# Nanobody edits against the TRM112-like protein

The target was the multifunctional methyltransferase subunit TRM112-like protein from Bilateria.

Target sequence: MKLLTHNMLTSHVKGVTKGYPLLIKATEVKVSEVEFNPNFVSRMIPKLEWSALVQAADGLGHLQDLPAELVTDYENNEDFLRKVHRVLLEVEVLEGCLQCPESGREFPISRGVPNMLLNEDEA

Starting nanobody, numbered sequentially along the chain: QVQLQESGGGLVQPGGSLRLSCAASGLTISNNFMSWYRQAPGKERELVATTTPSGIPLQYADSVKGRFTISRDNAKNTVSLQMNSLKPEDTAVYYCNLDQFYGNSSTNYWGQGTQVTVSS

Folding the sequences together gives this model.
Amino acid sequence: MKLLTHNMLTSHVKGVTKGYPLLIKATEVKVSEVEFNPNFVSRMIPKLEWSALVQAADGLGHLQDLPAELVTDYENNEDFLRKVHRVLLEVEVLEGCLQCPESGREFPISRGVPNMLLNEDEA
Amino acid sequence: QVQLQESGGGLVQPGGSLRLSCAASGLTISNNFMSWYRQAPGKERELVATTTPSGIPLQYADSVKGRFTISRDNAKNTVSLQMNSLKPEDTAVYYCNLDQFYGNSSTNYWGQGTQVTVSS
């Protein structure tokens, strides 16, 4: 699971209203190179929940790569865009789970794929 | 061919409401980021609101939080922007935007825009 994917995921457990962001409990993390695309990164940044990305990066030991708040004029700051690219696309959770912060429901991550499926009585 | 068509703009008094709608054709919105941008005269185009493919998280510019609500209807292939408590500062051309993902890149599509004017 890449942190871009994590930023988009929420808990849909029945009765949950504050199921975001999900807590990452990683048992295996991989960092691998992905081709840098500054136009993509700069366009994605304003569409992210920044605090959730910072929190996820912190929990995985990558906090030092991101500021707590967005840098102004980041579109012209290649060094900053490369840091966001690394955290957003190059850090991957291969094994572990995602936990709903309200209900405590755990969603397994296996081979980099989170299973967000709920049973009928849970939705 | 992907096309985005905005509607629902117009003239409204301060404190009023408008609902913008964007109809997409040529691809489904269900797997794409859908956004509203606006451009006021003499200003750069700014992001107003975004919805993810799952509908969560919803992102809003600070200037519109609590007043504007983005929503999507994947069955109708539409995205909407409910604008409440409108202010003169909200006067702009509003643009629908679709980001189609391709791994570490995306294709970005724009509508023609709809004028919103907030004036007494």
């Amino acid at each position: 699971m890449k942190l871009l994917t994590h930023n988009m995921l929420t808990s849909h457990v029945k009765g949950v209203t504050k199921g975001y962001p999900l807590l990452i409990k990683a048992t295996e993390v991989k960092v691998s190179e992905v081709e840098f695309n500054p136009n993509f990164v700069s366009r994605m940044i304003p569409k992210l929940e920044w605090s959730a990305l910072v929190q996820a990066a912190d929990g995985l030991g990558h906090l030092q790569d991101l500021p707590a708040e967005l840098v102004t004029d980041y579109e012209n700051n290649e060094d900053f865009l490369r840091k966001v690219h690394r955290v957003l696309l190059e850090v991957e959770v291969l094994e572990g789970c995602l936990q709903c912060p309200e209900s405590g429901r755990e969603f397994p991550i296996s081979r980099g794929v989170p299973n967000m499926l709920l049973n009928e009585d849970e939705a | 061919q992907v096309q985005l068509q905005e509607s629902g703009g117009g003239l409204v008094q301060p404190g009023g409401s408008l609902r913008l709608s964007c109809a997409a054709s040529g691809l489904t919105i269900s797997n794409n980021f859908m956004s509203w941008y606006r451009q006021a005269p003499g200003k750069e185009r700014e992001l107003v609101a975004t919805t993810t493919p799952s509908g969560i998280p919803l992102q809003y510019a600070d200037s519109v939080k609590g007043r504007f609500t983005i929503s999507r209807d994947n069955a109708k292939n539409t995205v909407s922007l409910q604008m409440n408590s409108l202010k003169p500062e909200d006067t702009a051309v509003y643009y629908c935007n679709l980001d189609q993902f391709y791994g570490n890149s995306s294709t970005n599509y724009w509508g023609q825009g709809t004028q919103v004017t907030v004036s007494s």

All structures and binding effects were computed rather than measured, and these predictions may be mistaken.

## Design 1: N31F

For N31F, the prediction was weaker binding than the starting design. The binder's Asn31, in CDR1, had no stable contact with the target. The phenylalanine variant could not be placed reliably, so contacts did not explain the loss. The starting nanobody remained the working design.

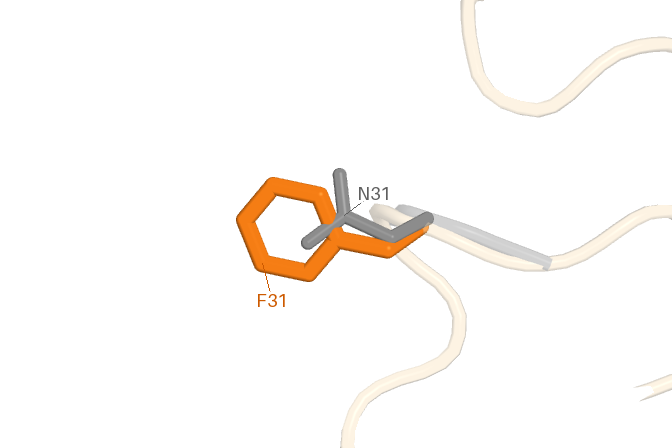
N31F overlaid on the earlier pose, with the old side chain gray, the new one orange and no target residue (otherwise blue) near enough to draw. Here and below, any dashes link polar atoms that lie close in one sampled model; only those that persist from model to model count as bonds in the text.

## Design 2: I56H

The I56H variant was expected to bind more tightly than the working design. In CDR2, Ile56 had packed against the target's Thr10, and histidine reached both Thr10 and Tyr20. The binder's Pro57 gained contact with the target's Glu49, and its Gln59 hydrogen-bonded to the target's Leu48 backbone, while its Phe101 lost the target's Leu4. The added contact around CDR2 may have outweighed that loss. I56H was carried forward.

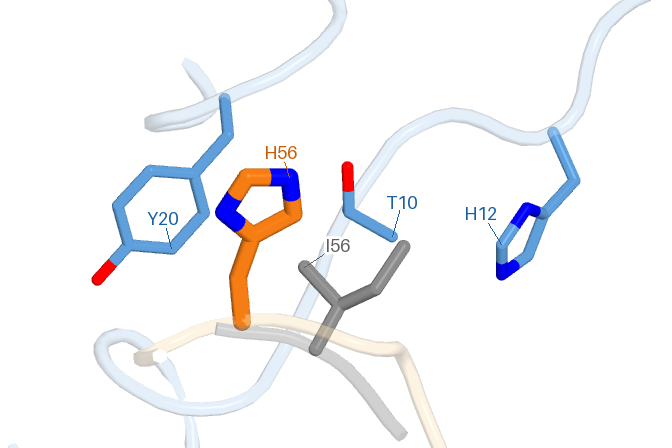
I56H with target residues Thr10, His12 and Tyr20.

## Design 3: N97Y

With N97Y, modelled binding was severely compromised. Asn97, at the base of CDR3, had hydrogen-bonded to the target's Lys47, and the variant had no dependable pose. A bulky ring probably could not fit where the small amide had met the lysine. The edit was dropped.

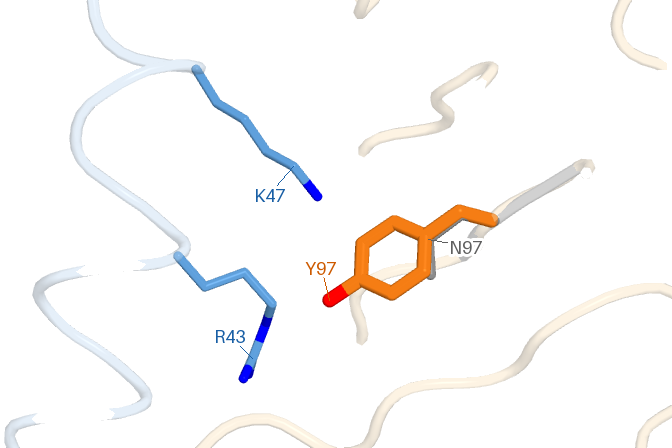
N97Y overlaid on the earlier pose, with target residues Arg43 and Lys47.

## Design 4: N31F

For N31F, now alongside His56, predicted binding was greatly weakened relative to the working design. The binder's Asn31 again had no lasting contact to lose, and the variant's placement was uncertain, leaving the cause unexplained. The edit was not kept.

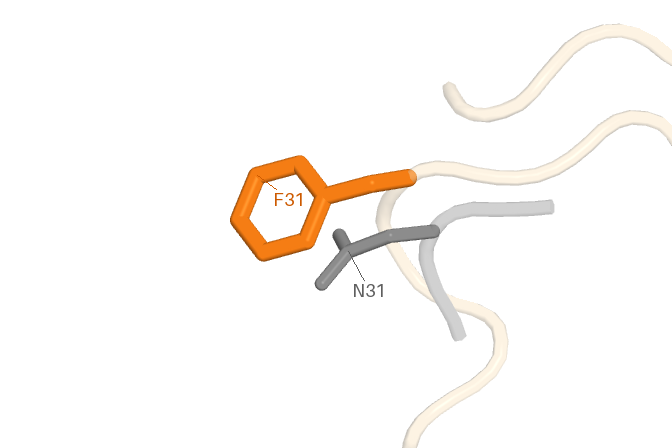
N31F, with no target residue near enough to draw.

## Design 5: T52S+S54G+S106Y

The T52S+S54G+S106Y variant was predicted to bind more tightly than the working design. In CDR3, Ser106 had touched the target's Phe40 and hydrogen-bonded to its Arg43, whereas tyrosine lay against Asn39, Phe40 and Arg43. In CDR2, position 52 had no stable contact before or after, and Gly54 gave up the serine's hydrogen bond to the target's Met8 backbone. The binder's Pro53 gained contact with Met8. Broader packing may have offset the lost hydrogen bonds, but no edit was isolated. All three were carried forward.

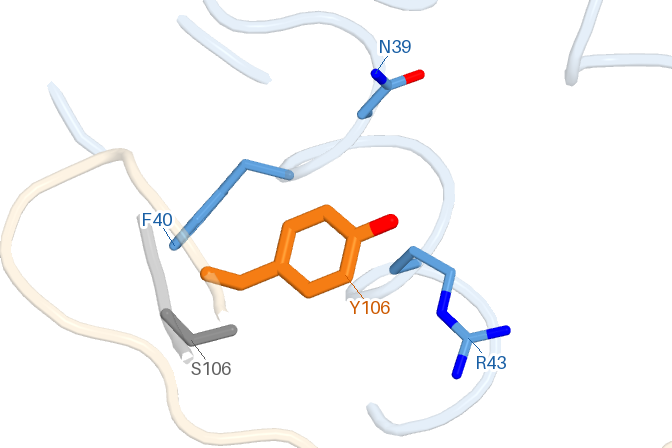
S106Y with target residues Asn39, Phe40 and Arg43.

## Design 6: F33Y+H56G+Y106L

With F33Y+H56G+Y106L, binding was expected to be compromised. In CDR1, Tyr33 kept the phenylalanine's contacts with the target's Met8, Met44 and Lys47. Gly56 lost the histidine's packing against the target's Tyr20 and only grazed Met8 and Thr10, while the binder's Pro57 exchanged the target's Leu48 for Tyr20. Leu106 retained the target's Phe40 and Arg43 but not Asn39. Reduced packing was a possible cause, though the edits could not be separated. None was kept.

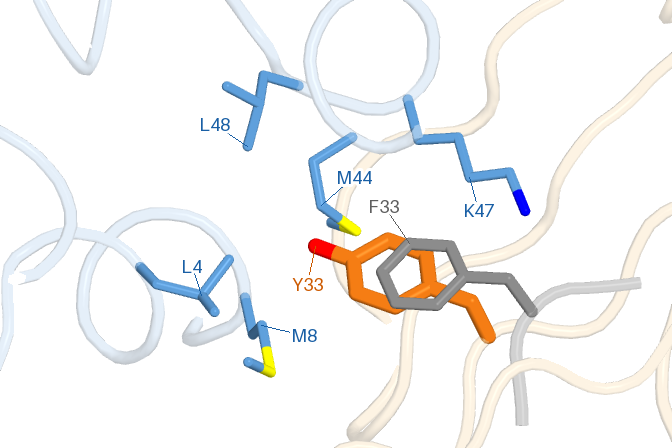
F33Y with target residues Leu4, Met8, Met44, Lys47 and Leu48.

## Design 7: S35D+T50S+G103I

For S35D+T50S+G103I, the prediction was far weaker binding than the working design. The binder's Ser35 had hydrogen-bonded to the target's Lys47, and its Thr50 had packed against the same lysine. Gly103 in CDR3 had lightly touched the target's Phe40. No reliable pose emerged. Although aspartate complements lysine in charge, the edits may have disturbed the fit around Lys47 or restricted CDR3. They were discarded.

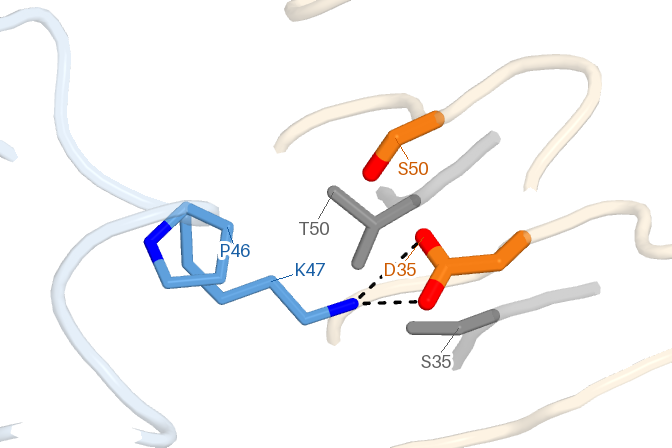
S35D and T50S with target residues Pro46 and Lys47.

## Design 8: S52D+N97Y+G103V

The S52D+N97Y+G103V variant was expected to bind much less tightly than the working design and could not be positioned with confidence. The binder's Ser52 had made no stable contact, and its Asn97 and Gly103 had only brushed the target's Lys47 and Phe40, respectively. N97Y had already been unfavorable alone and might have sufficed to cause the loss. The set was dropped.

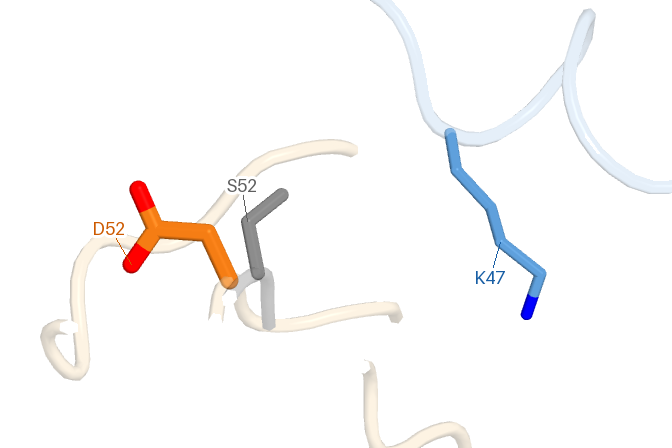
S52D overlaid on the earlier pose, with target residue Lys47.

## Design 9: Q59D

With Q59D, predicted binding was heavily compromised. Gln59 in CDR2 had packed along the target's Lys47 and hydrogen-bonded to its Leu48 backbone. The variant had no trustworthy pose. Aspartate is shorter, lacks the amide donor and would bring negative charge near the target's Glu49, any of which could have mattered. Gln59 was retained.

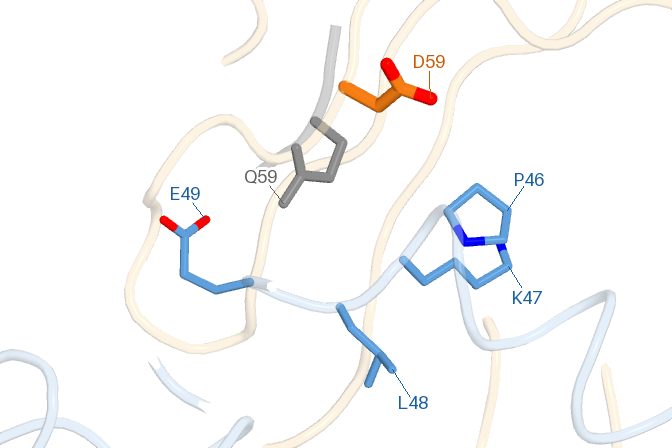
Q59D with target residues Pro46, Lys47, Leu48 and Glu49.

## Design 10: N31F+F33W+P53M

For N31F+F33W+P53M, computed binding was improved relative to the working design. Phe31 packed against the target's Thr5 and Met8, where asparagine had made no stable contact. Trp33 kept the target's Met8, Met44 and Lys47 and added Leu4, while Met53 lost the proline's contact with Met8. The binder's Tyr37, Asp99 and Phe101 gained a hydrogen bond to the target's Lys47, packing against Met44 and packing against Lys2, respectively. Its Tyr106 lost the target's Arg43.

The larger CDR1 rings plausibly covered more of the nonpolar surface around Met8. Since N31F alone had twice been unfavorable, its effect apparently depended on the surrounding sequence. All three edits were carried forward.

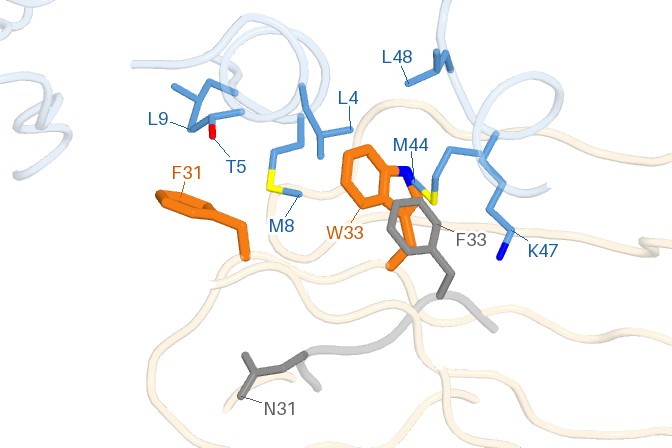
F33W and N31F with target residues Leu4, Thr5, Met8, Leu9, Met44, Lys47 and Leu48.

## Design 11: H56G

The H56G variant was predicted to bind more tightly than the working design. His56 had packed against the target's Tyr20. After the edit, the binder's Gly55 and Gly56 both formed backbone hydrogen bonds with the target's Met8 backbone, and its Pro57 took over Tyr20. Its Tyr106 lost contact with the target's Asn37. Glycine probably let CDR2 approach Met8 more closely. These bonds had not appeared in design 6, which carried the same edit among different neighbors. H56G was carried forward.

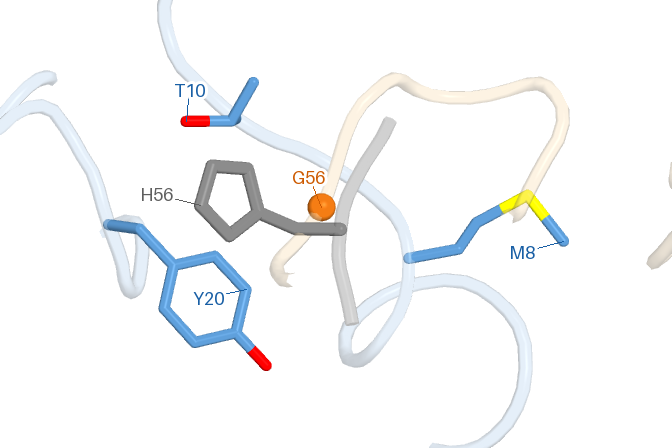
H56G with target residues Met8, Thr10 and Tyr20.

## Design 12: S52E

With S52E, modelled binding was strongly compromised. Both serine and glutamate packed against the target's Met8, and the binder's Trp33 gained contact with the target's Lys47. However, Gly55 in CDR2 lost its backbone hydrogen bond to Met8. A long, charged side chain beside the nonpolar methionine may have disturbed the loop's close fit. The edit was dropped.

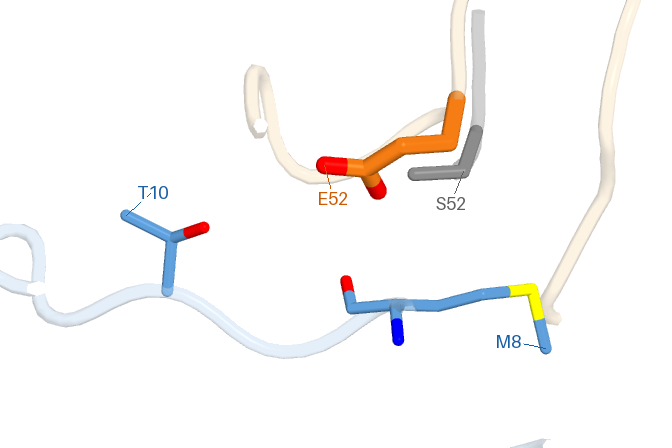
S52E with target residues Met8 and Thr10.

## Design 13: D99L+G103K+Y106F

For D99L+G103K+Y106F, the prediction was much weaker binding than the working design. In CDR3, Asp99 had formed salt bridges with the target's Arg43 and Lys47 and packed against Arg43 and Met44. Gly103 had grazed the target's Lys2, and Tyr106 had rested on its Phe40 and Leu89. No reliable pose was found. Removing an acid and adding a lysine probably suited this basic surface poorly, although no edit was isolated. None was kept.

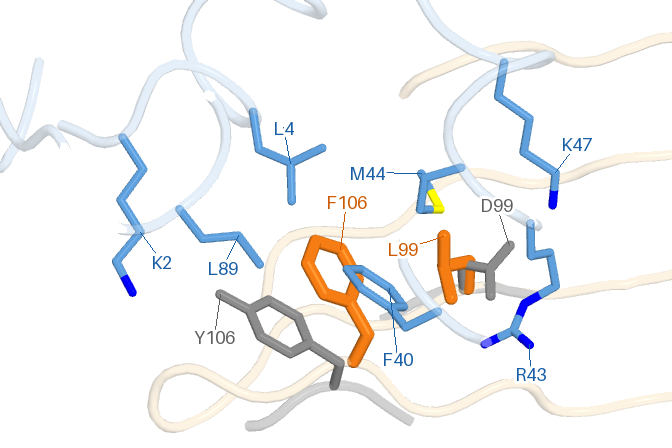
Y106F and D99L overlaid on the earlier pose, with target residues Lys2, Leu4, Phe40, Arg43, Met44, Lys47 and Leu89.

## Design 14: G56D+P57D+D99E

The G56D+P57D+D99E variant was expected to bind less tightly than the working design, and its pose shifted. Asp56 lost the glycine's backbone bond to the target's Met8. Asp57 lost the proline's packing against the target's Tyr20 and only skimmed Lys47. Glu99 kept the salt bridge to the target's Lys47 but not to Arg43. The binder's Ser35 and Tyr37 also lost their bonds to Lys47, and its Trp33 lost the target's Leu4. Extra negative charge apparently could not replace these contacts, and the set was discarded.

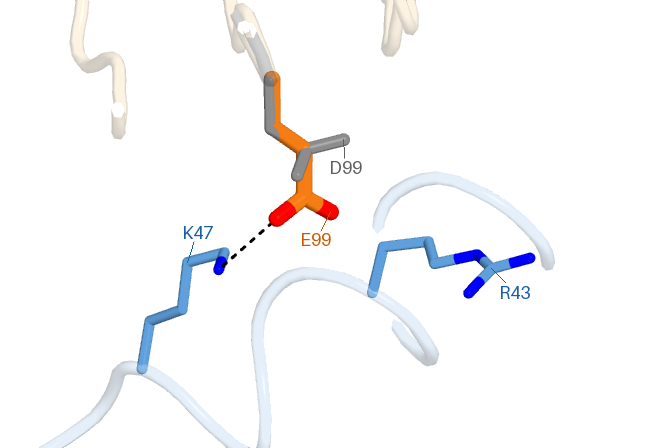
D99E with target residues Arg43 and Lys47, the old binder overlaid on the new pose.

## Design 15: N32M+G55T+Y106W

With N32M+G55T+Y106W, predicted binding was severely compromised. The binder's Asn32 had lightly touched the target's Met8, its Gly55 had bonded to the Met8 backbone, and its Tyr106 had packed against the target's Phe40 and Leu89. The variant's placement was unresolved. Every edit added bulk, and a branched threonine may have strained the CDR2 turn, but the cause remained uncertain. The edits were dropped.

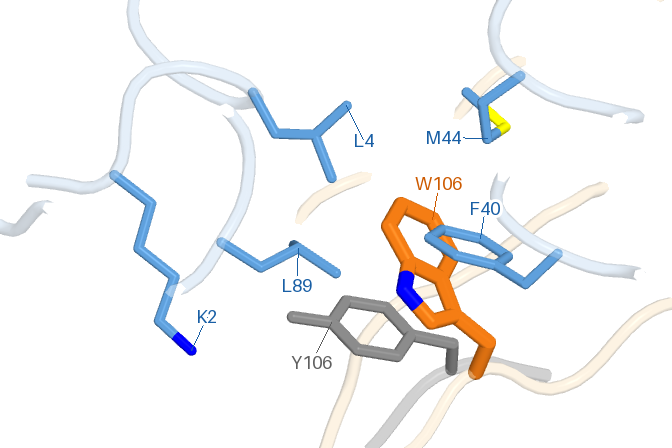
Y106W overlaid on the earlier pose, with target residues Lys2, Leu4, Phe40, Met44 and Leu89.

## Design 16: S35E+Q59S+N97S

For S35E+Q59S+N97S, computed binding was greatly weakened relative to the working design. The binder's Ser35 and Asn97 had hydrogen-bonded to the target's Lys47, while its Gln59 had packed against that lysine and bonded to the target's Glu49. No dependable pose resulted. Changing the lengths of three Lys47 partners together probably disrupted the site. None of the edits was kept.

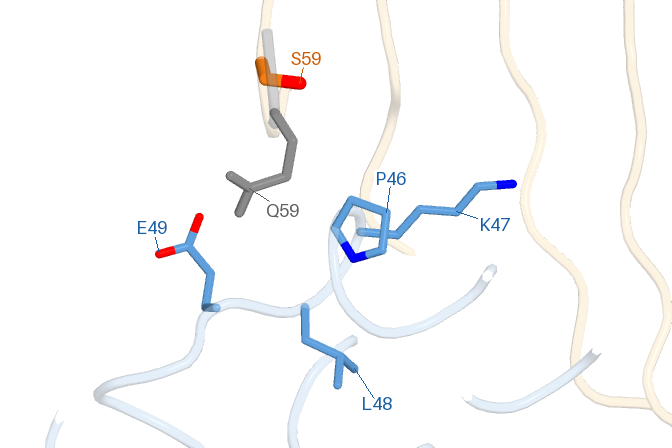
Q59S with target residues Pro46, Lys47, Leu48 and Glu49.

## Final design and target preferences

Design 11 was the best overall, with a confidently modelled interface and far better predicted binding than the start. Its net edits were N31F+F33W+T52S+P53M+S54G+I56G+S106Y.

Final sequence: QVQLQESGGGLVQPGGSLRLSCAASGLTISFNWMSWYRQAPGKERELVATTSMGGGPLQYADSVKGRFTISRDNAKNTVSLQMNSLKPEDTAVYYCNLDQFYGNSYTNYWGQGTQVTVSS

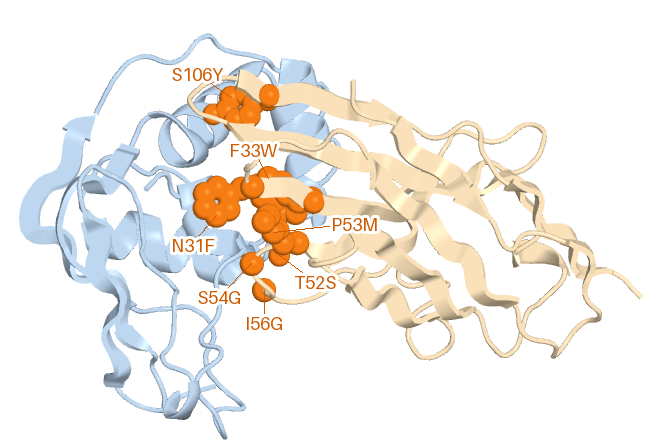
The final complex, with the target pale blue, the binder pale orange and side chains that differ from the start as orange spheres.

The predictions favored aromatic coverage of the target's nonpolar surface: Phe31 on Thr5 and Met8, Trp33 on Leu4, Met8 and Met44, Phe101 on Leu4 and Leu89, and Tyr106 on Phe40 and Leu89. The aromatic edits were kept only in combinations, so their individual value was uncertain. In CDR2, the predictions favored a small residue at 52, glycines at 55 and 56 bonding to the target's Met8 backbone, and Pro57 against its Tyr20.

Around the target's Lys47, they favored closely fitted polar groups on the binder: hydrogen bonds from Ser35, Tyr37 and Asn97, packing from Thr50 and Gln59, and Asp99 bridging to both Lys47 and the target's Arg43. They disfavored tyrosine at 97 and acids at 52 or 59, each tested alone. Combinations that replaced Ser35, Asp99 or Gly103 also fared poorly. Despite the target's basic residues, no design that added an acid improved predicted binding.